Designing a minibinder for a bacterial phosphatase-domain protein

Let's begin with a tryptophan. It sits on a helix of our target, a bacterial protein containing a phosphotyrosine protein phosphatase I domain, with leucines and arginines for neighbours. Nearby are a loop carrying glycine, proline and tyrosine, and another helix that offers a lysine and an arginine.

Here is the target: MTRPLRVVFVCAQNKLRSPTAEAVFRTMDGWEVTSAGTNRDAITPVSRDLLEWADVAVCMEKRHRDVLRQQFRGALPDERLVTLGIPDDYEFMDAALVALLERLVPWRLDGVTPRMDA

And here is our starting binder, 73 residues long: QMSFFQFVRMIRALLSQGVSEDEVKAAGKAQFRKFMNEELGDLGEHEFRIVLDDLNDTVDEAVDRIARELAAQ

In silico complex, binder last:
Amino acid sequence: MTRPLRVVFVCAQNKLRSPTAEAVFRTMDGWEVTSAGTNRDAITPVSRDLLEWADVAVCMEKRHRDVLRQQFRGALPDERLVTLGIPDDYEFMDAALVALLERLVPWRLDGVTPRMDA
Amino acid sequence: QMSFFQFVRMIRALLSQGVSEDEVKAAGKAQFRKFMNEELGDLGEHEFRIVLDDLNDTVDEAVDRIARELAAQ
């Protein structure tokens, strides 16, 4: 029996896309989810502690992943940084955004397992 | 259907067998297009394009990375 998969959803401001993803997957069995933003003025800014907590970071765009890769080197292995390519075109809980997330996130995370603790 | 992780492992196997990077990229993109038509065909045109562009870029990145890893041993 393994612990829940720890998932952090990441966009720039943590206002629309990543909070939608957190809300959609809040009740997913076997996952523990949260969200954060790459901008310093985000509602919850990404931190090294958060990335070290996470098993996988799901970034809305490659530019968000690149921030994590460059600013928090070593916190989360590169193969655990996932991008969805979802642009900043959606309001919170937009039906089209929810549909994208429901289809893409489980598929991209299938087979991903919790990190081994030391 | 095949997970993304299983697909990446297949990319490594093909490159290790000497299949060219261009052939592996083309095969990967064709496989993902088939997945999208079969599983995501009911998405709106805008959303379908979002996924298609992301998956094509992701195939290119995975092939480039794995090819560099194999060359470095």

That tryptophan is the target's Trp107, and the binder meets the site with three helices and their adjoining loops. Every structure and outcome here is computed, and none is measured in an assay. Each candidate makes an edit to the best design so far, which I call the template, and is compared with it.

1. We start in the binder's third helix, changing glutamate 61 to glutamine. The glutamate forms salt bridges with the target's Lys62 and Arg65. Introducing this edit lowers the binder's predicted affinity. The candidate has no reliably placed complex, so we cannot read its contacts. Lost charge pairing may matter on this template, but that falls short of showing that the position always needs an acid.

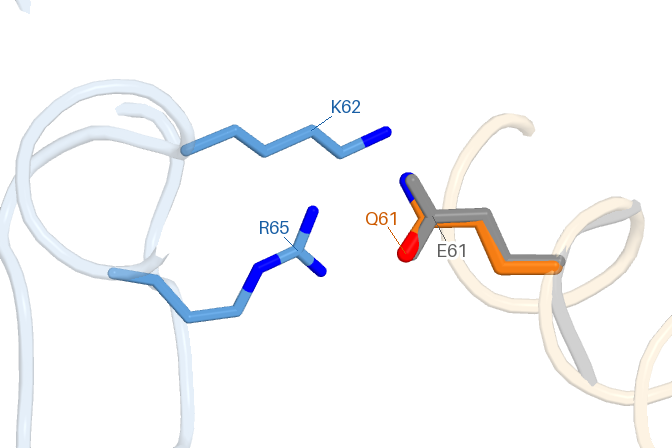
Glutamate 61 to glutamine, laid onto the template's pose, with the old side chain gray, the new one orange and the target's Lys62 and Arg65 blue. The close-ups each come from a single predicted structure, whose polar contacts are dashed; the description keeps to bonds found in a majority of the models.

2. In the binder's second helix, we change phenylalanine 35 to leucine. The ring rests against the target's Trp107. As a result of the edit, predicted affinity is lost. The binding arrangement is too uncertain to describe. Leucine is still hydrophobic, so my inference is that this spot favors the broad, flat face of an aromatic ring.

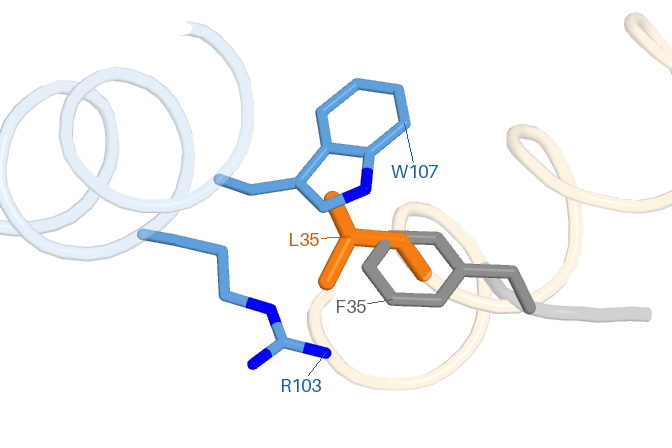
Phenylalanine 35 to leucine, with the target's Arg103 and Trp107.

3. Now take aspartate 42 to lysine, in a binder loop where the aspartate makes a salt bridge with the target's Arg103. The computed verdict on binding is essentially unchanged, and we keep the template. The lysine puts a positive charge beside that arginine, while the binder's Asp54 gains a hydrogen bond to the target's Thr83. Perhaps the bridge is worth little, or the new bond offsets its loss.

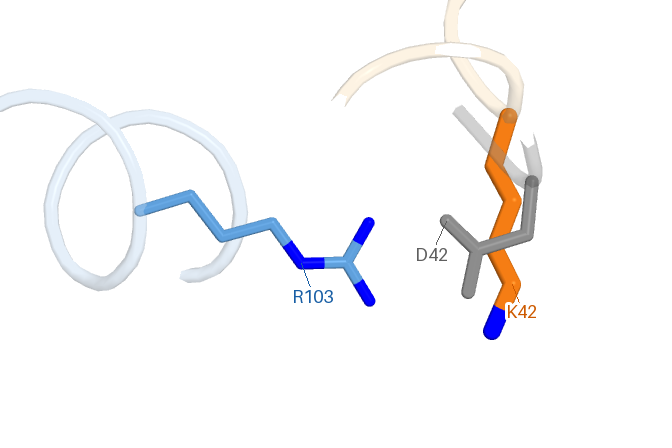
Aspartate 42 to lysine, beside the target's Arg103.

4. This candidate changes leucine 55 to aspartate in the binder's third helix, where the leucine lies against the target's Trp107. Predicted affinity is severely compromised. No dependable picture of the complex emerges, but the likely trouble is a charge that must give up its water to sit where a hydrocarbon sat.

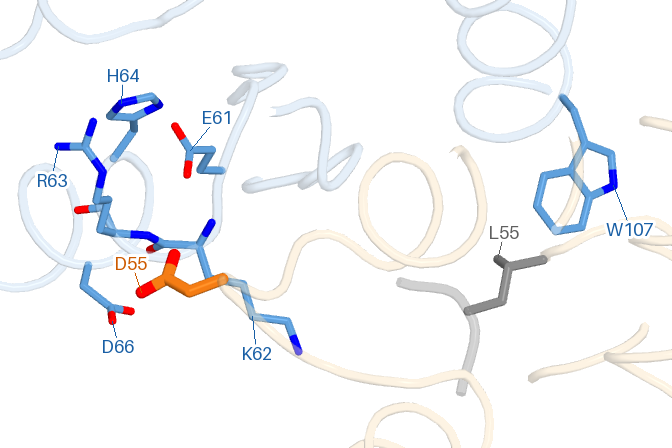
Leucine 55 to aspartate, laid onto the template's pose, with the target's Glu61, Lys62, Arg63, His64, Asp66 and Trp107.

5. Consider phenylalanine 7 to isoleucine, in the binder's first helix. The phenylalanine makes no consistent contact with the target. Modelled binding with this edit improves greatly, and the candidate becomes the template. The isoleucine makes no consistent contact either, so the contacts don't explain the gain. Better packing among the binder's own helices is one possibility.

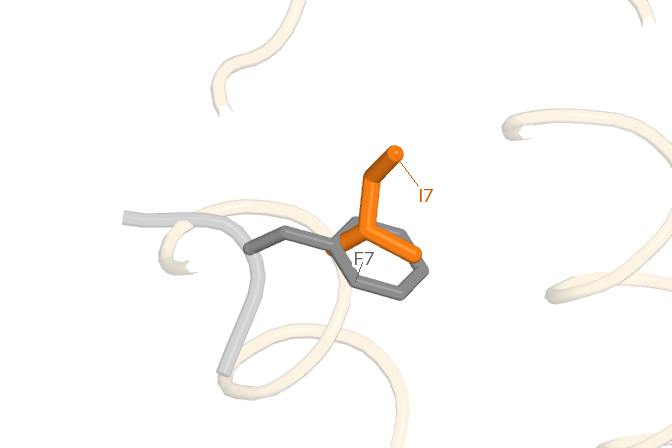
Phenylalanine 7 to isoleucine, with no target residue near enough to draw.

6. In the second helix we change phenylalanine 35 to proline, at the binder's ring that meets the target's Trp107. Introducing proline sharply lowers the expected affinity. We have no trustworthy arrangement to inspect. Proline lacks the backbone hydrogen that a helix uses for bonding, so it probably distorts the helix as well as removing the aromatic surface.

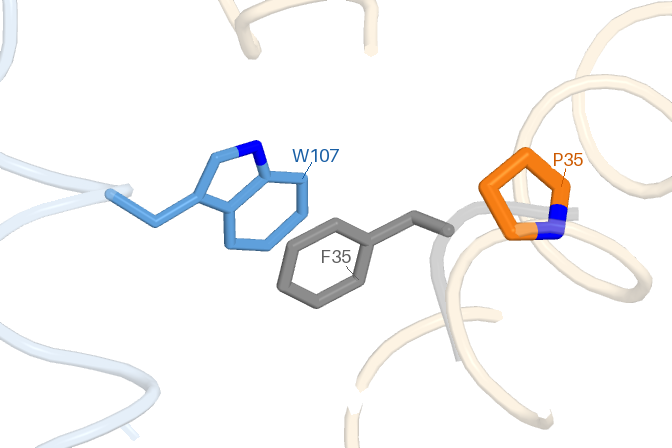
Phenylalanine 35 to proline, laid onto the template's pose, with the target's Trp107.

7. Here is isoleucine 50 to serine, in the binder's third helix. The isoleucine touches Pro87 and Tyr90 on the target's loop. As a result of this edit, a great deal of predicted affinity is gained, and the template now carries both Ile7 and Ser50. The serine still touches Pro87 and adds a hydrogen bond to the backbone of the target's Gly85. The binder's Phe35 and Leu40 reach the target's Leu104 and Leu100, respectively, although some contacts go, including a hydrogen bond from the binder's Glu47 to Tyr90. A small hydroxyl side chain seems to suit the loop's available backbone and may let the whole binder settle differently.

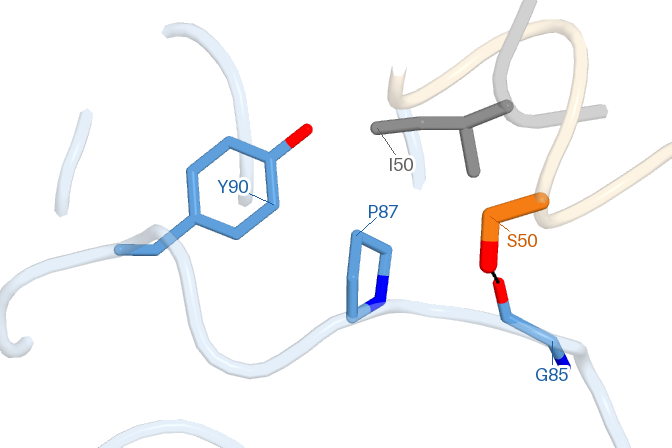
Isoleucine 50 to serine, with the target's Gly85, Pro87 and Tyr90.

8. We turn to phenylalanine 4 to glutamine, in the binder's first helix, where the ring presses on the target's Trp107 and Arg108. The computed verdict is that binding is greatly weakened relative to the template. Glutamine only grazes Arg108 and leaves Trp107, and the binder's Phe35 slips off the target's Leu104. A flexible amide is probably a poor substitute for a ring that covers both the tryptophan and the arginine.

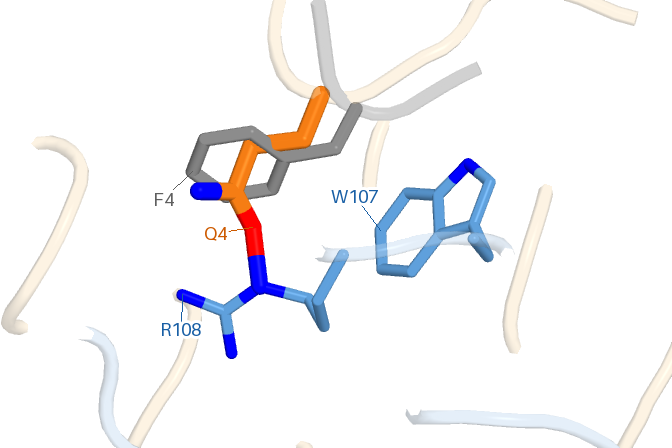
Phenylalanine 4 to glutamine, with the target's Trp107 and Arg108.

9. Now try phenylalanine 35 to serine. On this template, the binder's ring touches the target's Leu104 as well as Trp107. Predicted affinity is compromised. Serine keeps contact with Trp107 but misses Leu104, while the binder's neighbouring Met36 comes into contact with both. I read that as the methionine partly filling a gap, without making up for the ring.

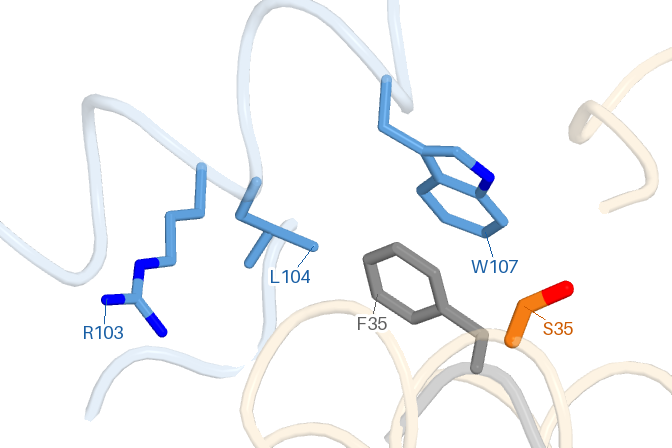
Phenylalanine 35 to serine, with the target's Arg103, Leu104 and Trp107.

10. This candidate changes phenylalanine 4 to tryptophan, at the binder's contact with the target's Trp107 and Arg108. Modelled binding with the edit worsens. The new ring lies on Arg108 but no longer on Trp107. Being aromatic is apparently insufficient here, and phenylalanine may have the size and shape to engage both partners at once.

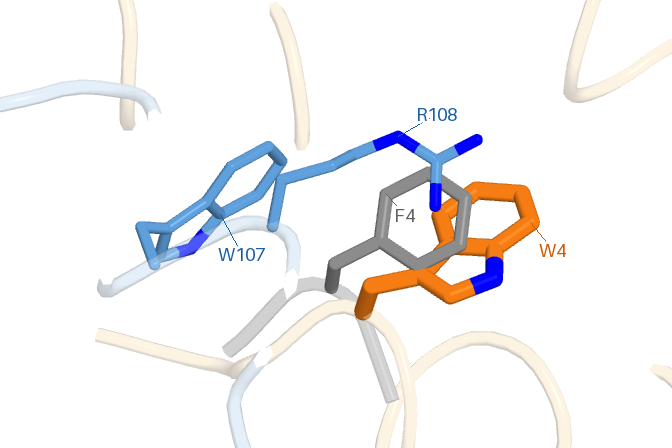
Phenylalanine 4 to tryptophan, with the target's Trp107 and Arg108.

11. Take glycine 28 to alanine, in the binder's second helix, at a position with no lasting target contact. Introducing alanine keeps predicted affinity about where it is, and the template stays. The alanine also stays out of the interface. It generally favors a helix more than glycine does, but any such benefit doesn't show here.

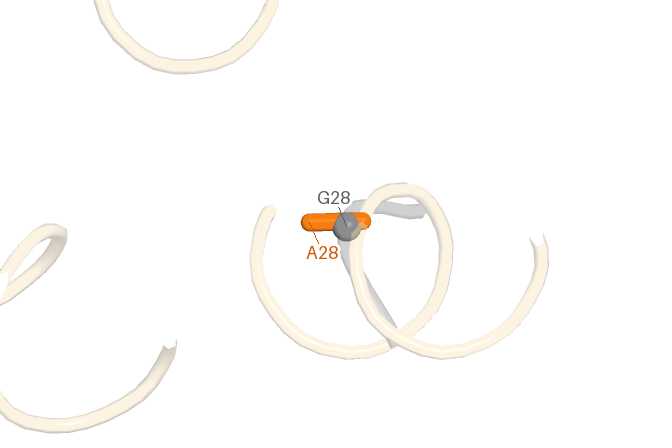
Glycine 28 to alanine, with no target residue near enough to draw.

12. In the binder's third helix, we change threonine 58 to serine. The threonine hydrogen-bonds to the target's Lys62. As a result, expected affinity is neither appreciably gained nor lost, so we retain threonine. Serine makes the same bond, suggesting that the extra methyl group contributes little.

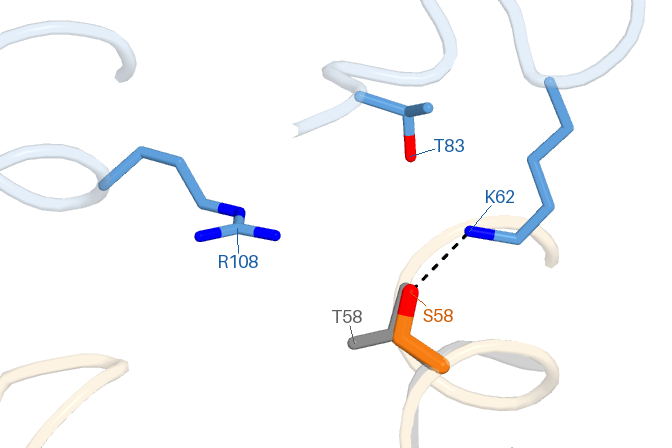
Threonine 58 to serine, with the target's Lys62, Thr83 and Arg108.

13. Consider leucine 55 to arginine, where the binder's leucine leans on the target's Trp107. The computed verdict is much weaker binding than the template's. The arginine still touches Trp107 and even hydrogen-bonds to the backbone of the target's Thr83, but it brings its positive charge close to the target's Arg108. Repulsion may contribute. Since aspartate also fares badly, the broader inference is that this position dislikes charge of either sign.

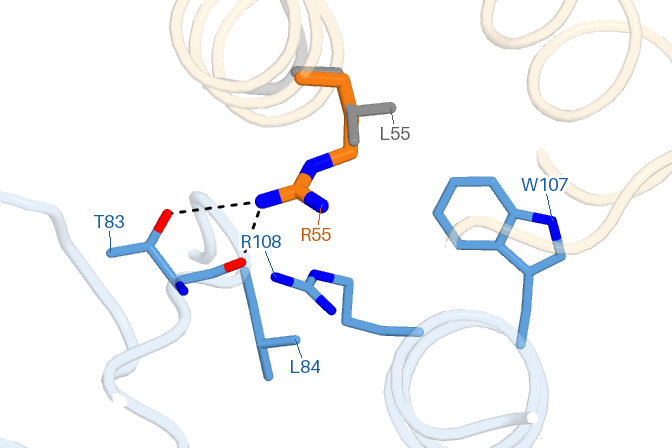
Leucine 55 to arginine, with the target's Thr83, Leu84, Trp107 and Arg108.

14. Next door on the binder, we change aspartate 54 to glutamine. The aspartate lies along the target's Thr83, Leu84 and Gly85, hydrogen-bonds to Thr83 and the Gly85 backbone, and forms a salt bridge with the target's Lys62. Predicted affinity is essentially unaltered, and the template stands. Glutamine covers the same stretch from Thr83 to Gly85 without those polar bonds. They may bring little net benefit, since polar groups must shed water to form them.

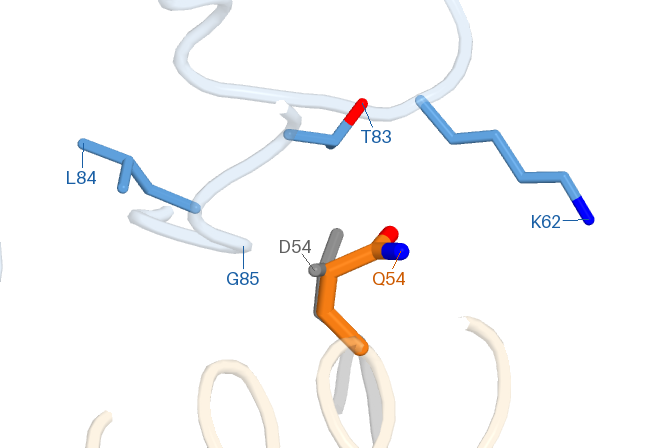
Aspartate 54 to glutamine, with the target's Lys62, Thr83, Leu84 and Gly85.

15. Here is leucine 43 to alanine, in the loop between the binder's second and third helices. The leucine sits against the target's Leu100. Modelled binding with this edit worsens. Alanine has no lasting target contact, and the binder's Phe35, Asp42 and His46 lose contacts with the target's Leu104, Arg103 and Pro87, respectively. The binder's Val51 picks up Leu100, but the longer leucine probably helps seat this entire region.

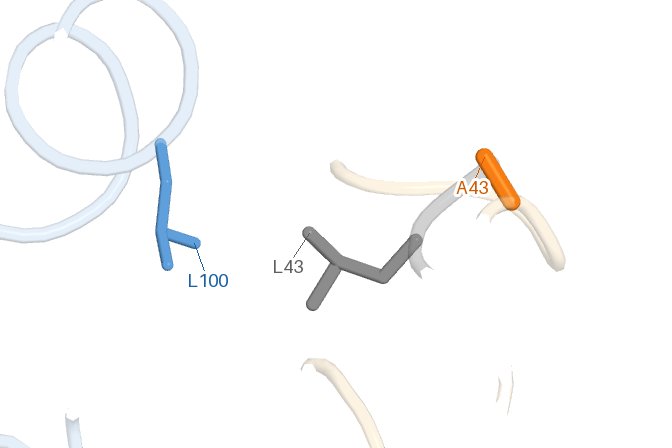
Leucine 43 to alanine, with the target's Leu100.

16. We turn to phenylalanine 32 to valine, in the binder's second helix, where the ring touches the target's Trp107. Introducing valine raises predicted affinity, and Val32 joins Ile7 and Ser50 in the template. The valine has no consistent target contact, but the binder's Ile7 now reaches Trp107. The binder's Ser3 also gains a hydrogen bond to the target's Asp110, and its Phe5 meets the target's Gly111. Removing bulk plausibly lets the first helix close in.

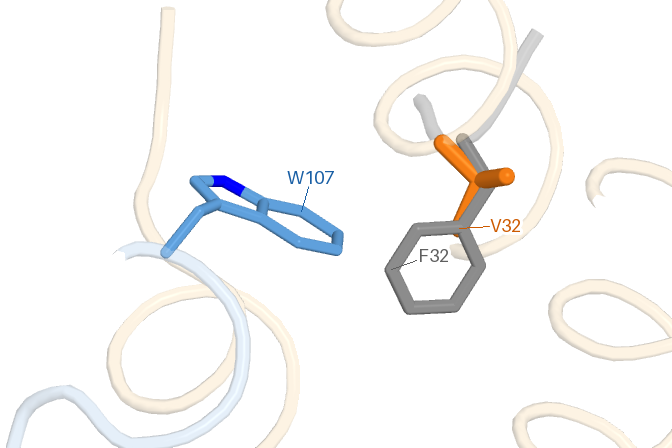
Phenylalanine 32 to valine, with the target's Trp107.

17. Now take phenylalanine 35 to tryptophan, where the binder's ring spans the target's Leu104 and Trp107. As a result of the edit, computed affinity shows no real gain or loss, and phenylalanine stays. Tryptophan preserves both contacts and adds the target's Arg103. Set beside leucine, serine and proline, this suggests that the position wants an aromatic ring and has room for a larger one.

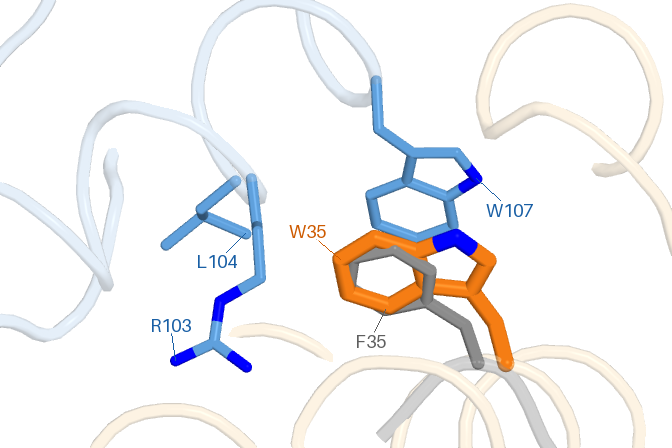
Phenylalanine 35 to tryptophan, with the target's Arg103, Leu104 and Trp107.

18. This candidate changes glutamate 61 to phenylalanine. On this template, the binder's glutamate pairs only with the target's Arg65. Predicted binding with the edit holds, and we keep the template. The phenylalanine finds no regular partner, and the salt bridge to the target's Lys62 passes from the binder's Asp54 to its Asp57. Why does glutamine cost something in candidate 1? There the glutamate also engages Lys62, so its value may depend on the surrounding interface, though these candidates cannot separate the effect of template from that of side chain.

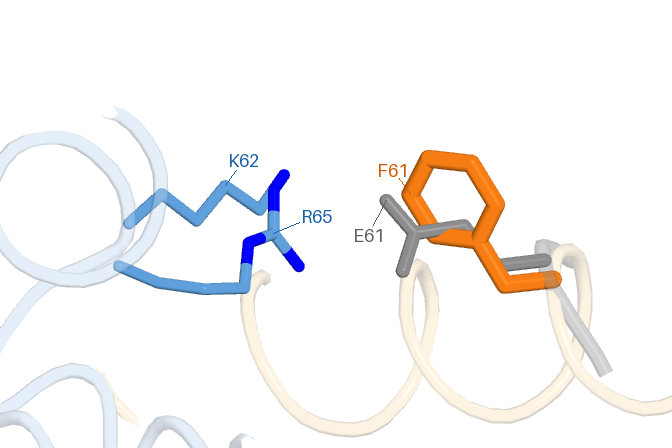
Glutamate 61 to phenylalanine, with the target's Lys62 and Arg65.

The best design overall is candidate 16, which combines phenylalanine 7 to isoleucine, isoleucine 50 to serine and phenylalanine 32 to valine. It is predicted to bind far better than the starting design, and its interface is modelled with confidence.

Here is its sequence: QMSFFQIVRMIRALLSQGVSEDEVKAAGKAQVRKFMNEELGDLGEHEFRSVLDDLNDTVDEAVDRIARELAAQ

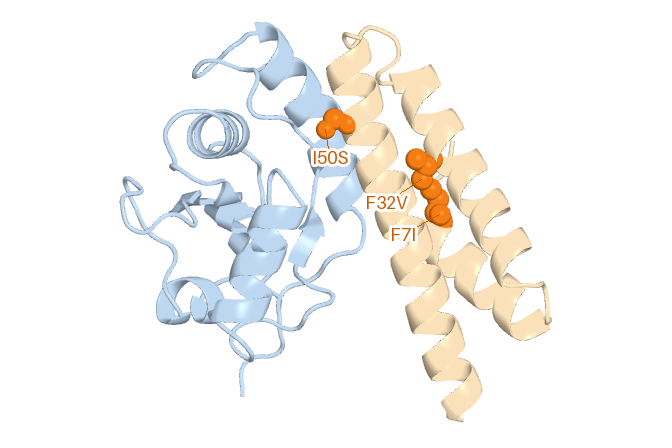
The whole final complex, with the target pale blue, the binder pale orange and the side chains that differ from the start as orange spheres.

So what does this target want? The predictions favor a well-fitted hydrophobic surround for its Trp107. On the binder, that means phenylalanine at position 4, phenylalanine or tryptophan at 35, and leucine at 55, with another leucine at 43 to reach the target's Leu100. They favor the smaller, branched isoleucine and valine over phenylalanine at binder positions 7 and 32. Facing the target's loop, they favor serine at 50, whose hydroxyl can bond to the backbone of the target's Gly85.

The binder's polar contacts at 42, 54 and 58 tolerate the edits tried, while the acid at 61 seems to matter only in some settings. What the predictions advise against is putting a charge at binder position 55, trimming 43 to alanine, exchanging the ring at 4 for a polar or bulkier side chain, and giving up the aromatic ring at 35, above all for proline.